The target is 5-methylcytosine-specific restriction enzyme B from Bacillota, or possibly one domain of it: MTLTKEFDVWLVSSRNKRYGNTLSASSAYKYSRAINTISEDMIKIGLLERSLYTINSLHDLERGIERIKENEFFISKNSTGHNMYSVALEHYLNFLRDRGYN

The starting binder is a nanobody of 125 residues: DVQLVESGGGLVQPGGSLRLSCAASGRPVSEAAMGWFRQAPGKAREFVVAILLSGRTKDAVSLEGRFTISRDNAKNTVYLQINSLRPEDTAVYYCASQDPSALLVPLGVKDYAYWGQGTLVTVSS

Numbering runs sequentially along each chain, without an antibody scheme. All structures and outcomes here are computed, and none is measured.

The site comprises a target loop beginning at Gly46 and the helical segments near it, as far as Arg67. The binder starts out meeting it mainly through CDR3, with help from CDR2. Each mutant is built on the reference, the best design so far, and compared with it.

## Glu31Asp and Ser101Lys

The first mutant combines Glu31Asp in CDR1 with Ser101Lys in CDR3, and its predicted binding is stronger than that of the reference. Glu31 has no persistent contact, whereas Asp31 makes a backbone hydrogen bond with the target's Arg50. Lys101 rests against the target's Asn56, as serine does. The new bond may help, but neither mutation is tested alone. Both are carried forward.

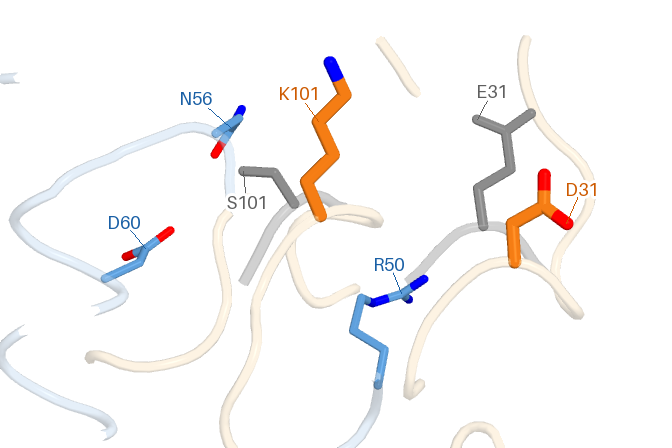
Glu31Asp and Ser101Lys with target Arg50, Asn56 and Asp60, showing old side chains in gray, new ones in orange and target residues in blue. The close-ups each come from a single predicted structure, whose polar contacts are dashed; only those that persist from model to model count as bonds in the text.

## Leu104Tyr

After Leu104Tyr in CDR3, predicted binding deteriorates sharply. Leu104 lies against the target's Arg63, Gly64 and Arg67, while the mutant cannot be placed reliably. Glycine leaves room on a helix surface for a partner's side chain, and this space may suit leucine but not a long, rigid ring.

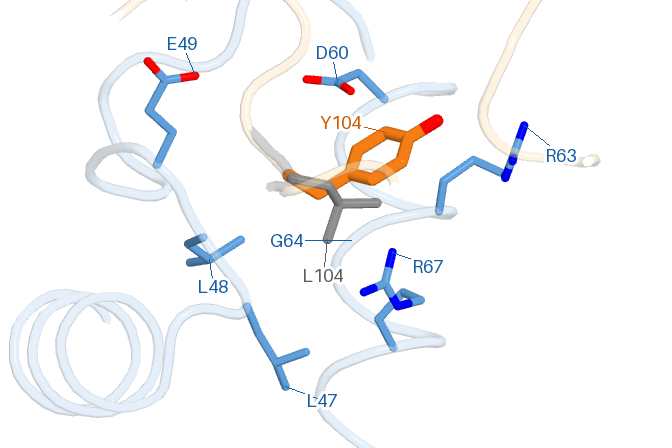
Leu104Tyr with target Arg63, Gly64, Arg67 and nearby residues.

## Leu103Arg

Following Leu103Arg in CDR3, modelled binding is greatly reduced. Leu103 forms a backbone-to-backbone hydrogen bond with the target's Glu49 and contacts its Leu52, Ile55 and Asp60. With arginine, no dependable complex emerges. A long, charged side chain probably fits poorly against this largely nonpolar patch.

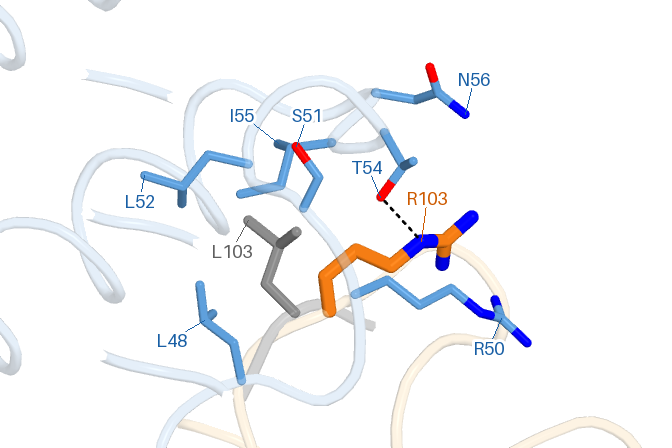
Leu103Arg with target Leu48, Leu52, Ile55 and their neighbors.

## Ala33Leu and Arg56Asn

With Ala33Leu in CDR1 and Arg56Asn in CDR2, predicted affinity declines steeply. In the reference, Ala33 only grazes the target's Glu49, and Arg56 its Lys44 and Gly46. The mutant's position on the target is uncertain. Such light contacts do not explain the loss, and either mutation could be responsible.

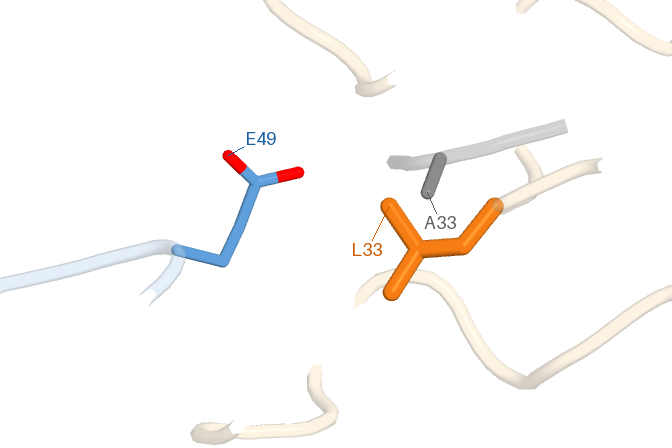
Ala33Leu with target Glu49.

## Pro106Glu

In the model, Pro106Glu in CDR3 appears to leave the binder far better at binding the target. Proline merely brushes the target's Glu49, but glutamate forms salt bridges with its Arg63 and Arg67. These arginines lie a helical turn apart, so one carboxylate can reach both, which likely accounts for much of the gain.

Elsewhere, the binder's Asp111 gives up its salt bridge to Arg63. Its Lys58 now touches the target's Gly46 and hydrogen bonds to that backbone, and its Leu103 reaches the target's Leu48. Glu106 joins the reference.

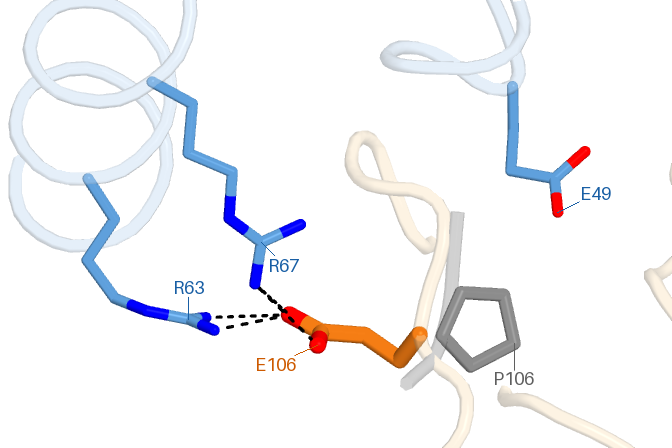
Pro106Glu with target Glu49, Arg63 and Arg67.

## Leu104Val

The Leu104Val mutant has weaker predicted binding than the reference. Valine keeps contact with the target's Arg67 but loses Arg63 and Gly64, although the binder's Leu52 gains contact with the target's Gly46. Considered alongside tyrosine, this suggests that the position needs leucine's particular reach and shape.

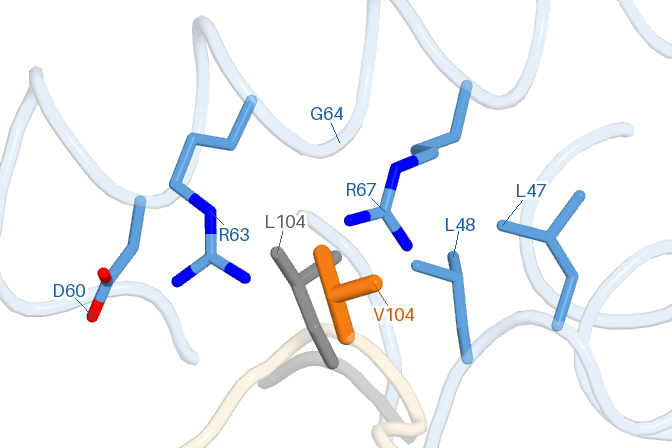
Leu104Val with target Arg63, Gly64, Arg67 and nearby residues.

## Leu53Tyr

Computed binding deteriorates after Leu53Tyr in CDR2. Tyrosine preserves leucine's contact and backbone hydrogen bond with the target's Glu49, and it also reaches Arg50. However, the binder's Lys58 loses its hydrogen bond to the target's Gly46. The larger ring may shift CDR2, gaining one contact at the cost of a more useful one.

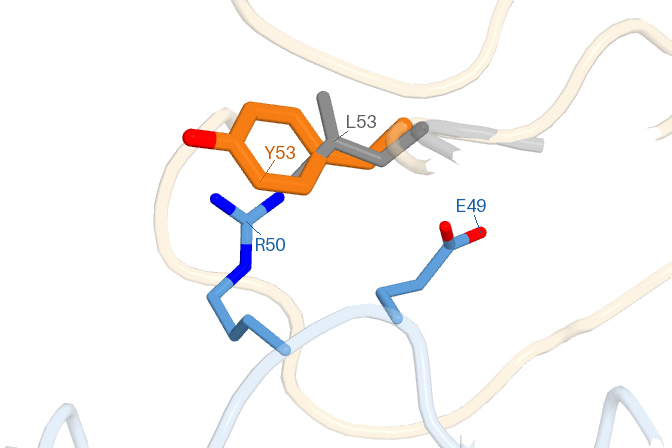
Leu53Tyr with target Glu49 and Arg50.

## Leu103Phe

Following Leu103Phe, predicted binding is reduced. Phenylalanine retains the backbone bond to the target's Glu49 and the contacts with its Leu48, Leu52, Ile55 and Asp60, but loses Arg50. The binder's Arg56 also loses a hydrogen bond to the backbone of the target's Lys44. Being nonpolar seems insufficient here, since the ring may be too bulky to seat well.

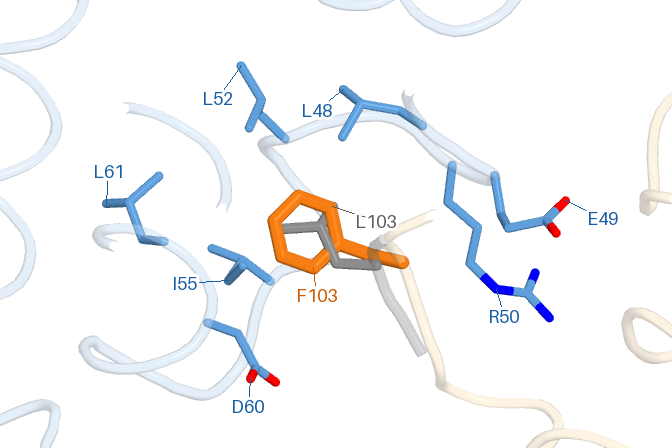
Leu103Phe with target Leu48, Glu49, Arg50, Leu52, Ile55, Asp60 and Leu61.

## Pro100Lys

For Pro100Lys in CDR3, the expected affinity declines. The backbone hydrogen bond with the target's Arg50 survives, but the binder's Leu103 loses contact with the target's Asp60. Proline restricts backbone motion, so it may help hold CDR3 in a suitable shape.

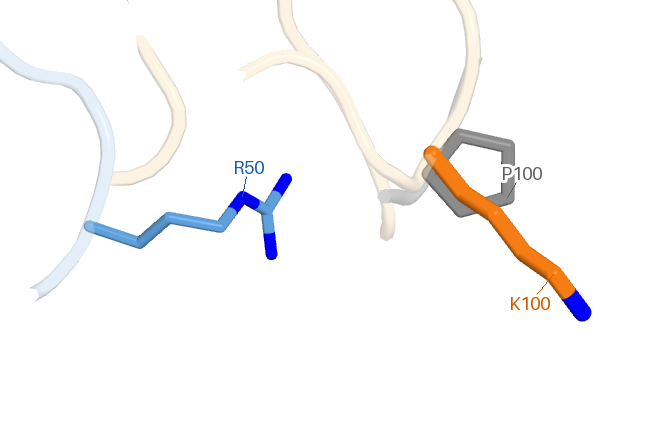
Pro100Lys with target Arg50.

## Gln98Asp

Gln98Asp in CDR3 appears to leave the modelled binder worse at binding. Glutamine makes only glancing contact with the target's Glu49, and aspartate puts a second negative charge close to it, making repulsion a plausible cause. The binder also loses Leu103's contact with the target's Asp60 and Val105's backbone hydrogen bond with the target's Arg67.

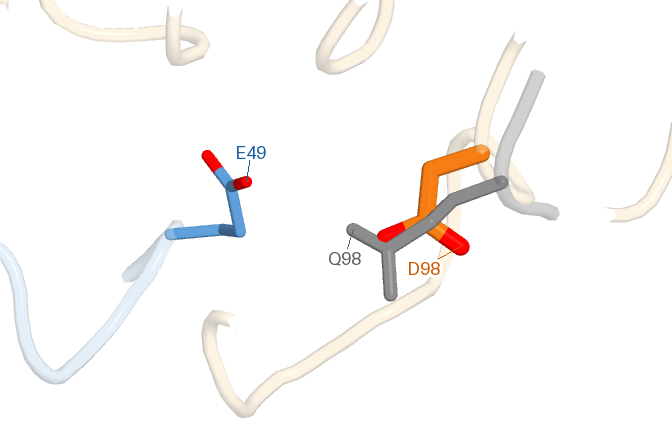
Gln98Asp with target Glu49.

## Pro100Ser and Val105Leu

This mutant pairs Pro100Ser with Val105Leu in CDR3, and its predicted binding is much weaker than that of the reference. Pro100 normally makes a backbone bond with the target's Arg50. Val105 lies along the target's loop from Gly46 to Glu49, with backbone bonds to its Leu47 and Arg67. The mutant has no trustworthy docked arrangement. A looser CDR3 or crowding at position 105 could be the cause, and the two cannot be separated.

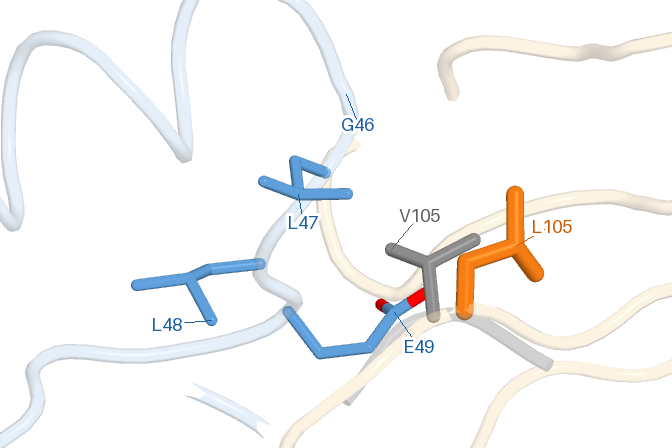
Val105Leu with target Gly46, Leu47, Leu48 and Glu49.

## Leu104Pro

After Leu104Pro, computed binding deteriorates severely. Leucine's fit against the target's Arg63, Gly64 and Arg67 gives way to an uncertain placement of the binder. Proline has less reach, and it may also distort the backbone between binder residues 103 and 105, which both hydrogen bond to the target's loop.

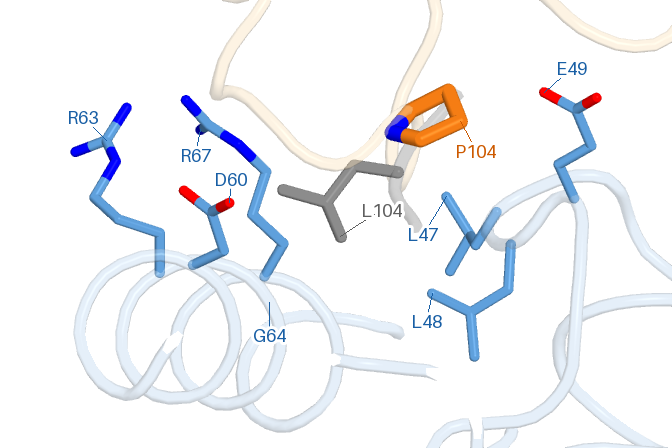
Leu104Pro with target Leu47, Leu48, Glu49, Asp60, Arg63, Gly64 and Arg67.

## Leu53Asp and Leu104Asp

Following Leu53Asp together with Leu104Asp, predicted binding is greatly reduced. The leucines contact the target's Glu49 and its helix around Gly64, respectively, and the mutant yields no reliable complex. Asp53 might repel Glu49, while Asp104 would replace a nonpolar contact with a short, charged group. Either or both may matter.

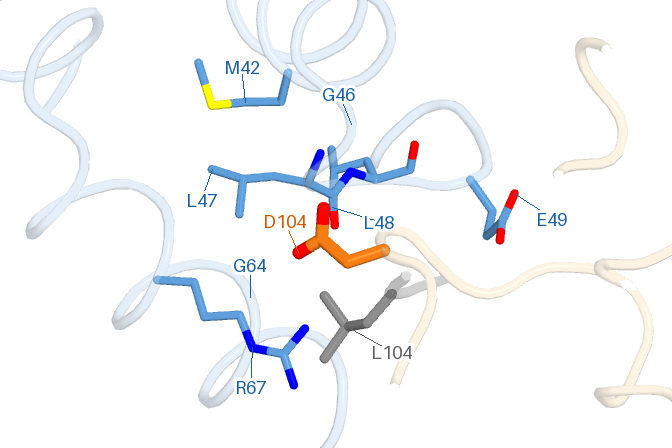
Leu104Asp, with the mutant laid onto the reference's pose, beside target Leu47, Gly64, Arg67 and nearby residues.

## Gln98Arg

With Gln98Arg, predicted affinity improves. Glutamine's faint touch on the target's Glu49 disappears, and arginine makes no lasting contact, so direct contacts do not explain the gain. Longer-range attraction to Glu49 would fit the opposite result with aspartate. The binder's Leu103 and Val105 lose the same interactions as in Gln98Asp, so those losses alone do not decide the outcome. Arg98 is carried forward.

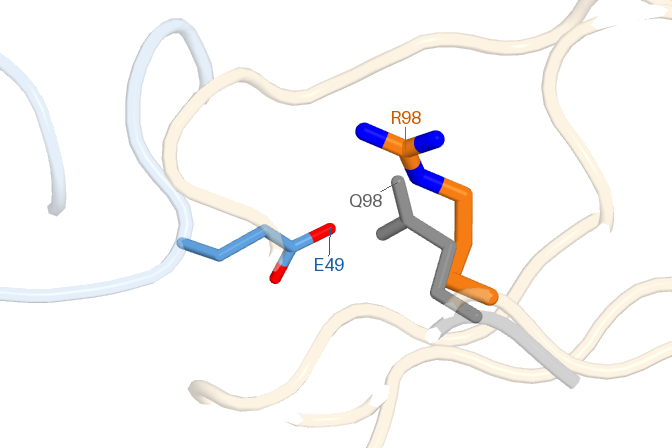
Gln98Arg with target Glu49.

## Ala102Asn

In the model, Ala102Asn in CDR3 leaves the binder worse at binding. The backbone hydrogen bond with the target's Arg50 remains, and asparagine adds no contact. The binder's Glu106 loses its salt bridge to the target's Arg67, and the binder's Leu52 parts from the target's Glu49. A larger side chain here may disturb how the binder sits.

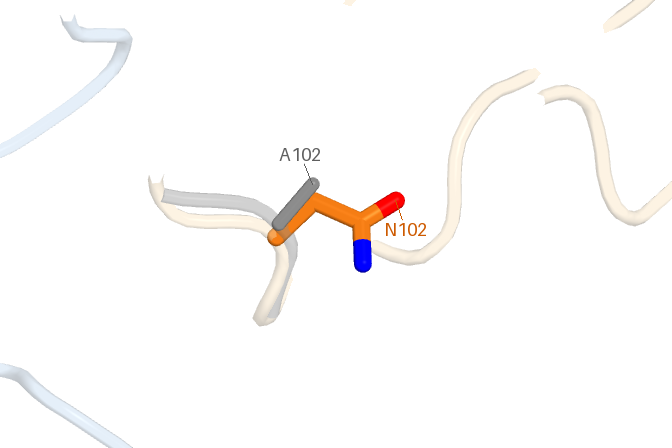
Ala102Asn, with no target residue close enough to be drawn.

## Ala102Trp

The Ala102Trp mutant is predicted to bind far more weakly than the reference. Tryptophan trades the backbone bond with the target's Arg50 for contact with its Asp60. The binder's Leu103 leaves the target's Leu48 and gains contact and a backbone bond with Asp60, while the binder's Lys101 gains a backbone bond with the target's Asn56. The bulky ring seems to push CDR3 into a poorer position despite these new contacts.

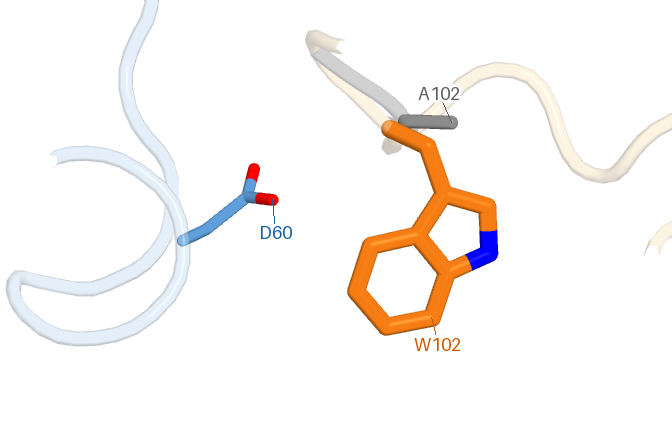
Ala102Trp with target Asp60.

## Leu103Val

After Leu103Val, predicted binding improves. Valine keeps the backbone bond to the target's Glu49 and the contacts with its Arg50, Leu52 and Ile55, exchanging Leu48 for Thr54. Elsewhere, the binder's Asp31 gains a backbone bond with the target's Arg50 as Ala102 loses its own. The binder's Leu52 meets the target's Gly46, and its Leu104 exchanges the target's Arg67 for Asp60.

Together with arginine and phenylalanine, this suggests that a compact nonpolar residue fits best. Valine also favors an extended backbone, which may support the pairing with Glu49. Val103 is kept.

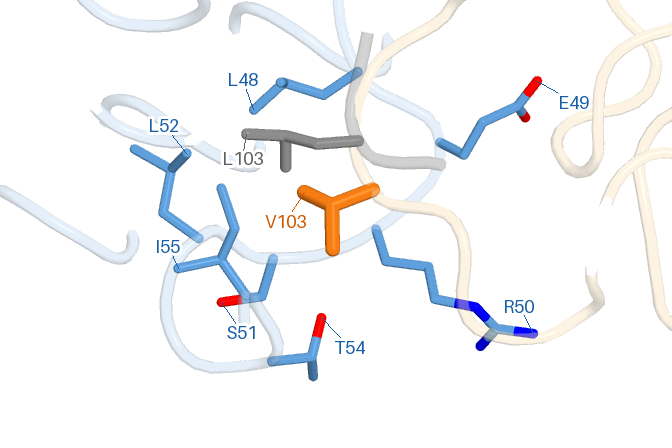
Leu103Val with target Leu48, Glu49, Arg50, Ser51, Leu52, Thr54 and Ile55.

## What the target wants

The best design carries Glu31Asp, Gln98Arg, Ser101Lys, Leu103Val and Pro106Glu. It is predicted to bind far better than the starting nanobody, with a confidently modelled interface.

Its sequence is: DVQLVESGGGLVQPGGSLRLSCAASGRPVSDAAMGWFRQAPGKAREFVVAILLSGRTKDAVSLEGRFTISRDNAKNTVYLQINSLRPEDTAVYYCASRDPKAVLVELGVKDYAYWGQGTLVTVSS

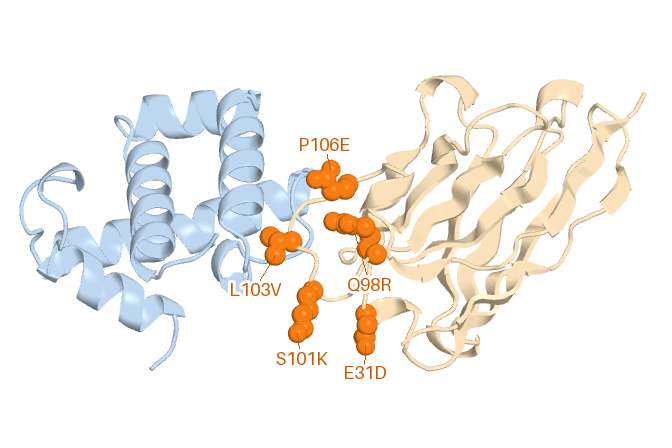
The final complex, with the target in pale blue, the binder in pale orange and side chains that differ from the start as orange spheres.

The predictions favor an interface carried by binder positions 103 to 106. Val103 and Val105 pair their backbones with the target's Glu49 and Leu47, and a compact nonpolar side chain suits 103. Leucine at 104 fits against the target's helix at Gly64, and glutamate at 106 engages the target's Arg63 and Arg67.

Around this core, they favor proline at binder position 100, a small alanine at 102, leucine at 53 and a positive charge at 98. The binder's Asp31, Leu52, Arg56 and Lys58 add supporting contacts, though their individual worth is untested.

They disfavor aromatic bulk at binder positions 53 and 102 to 104, arginine at 103, valine or proline at 104, and a negative charge at 98, near the target's Glu49.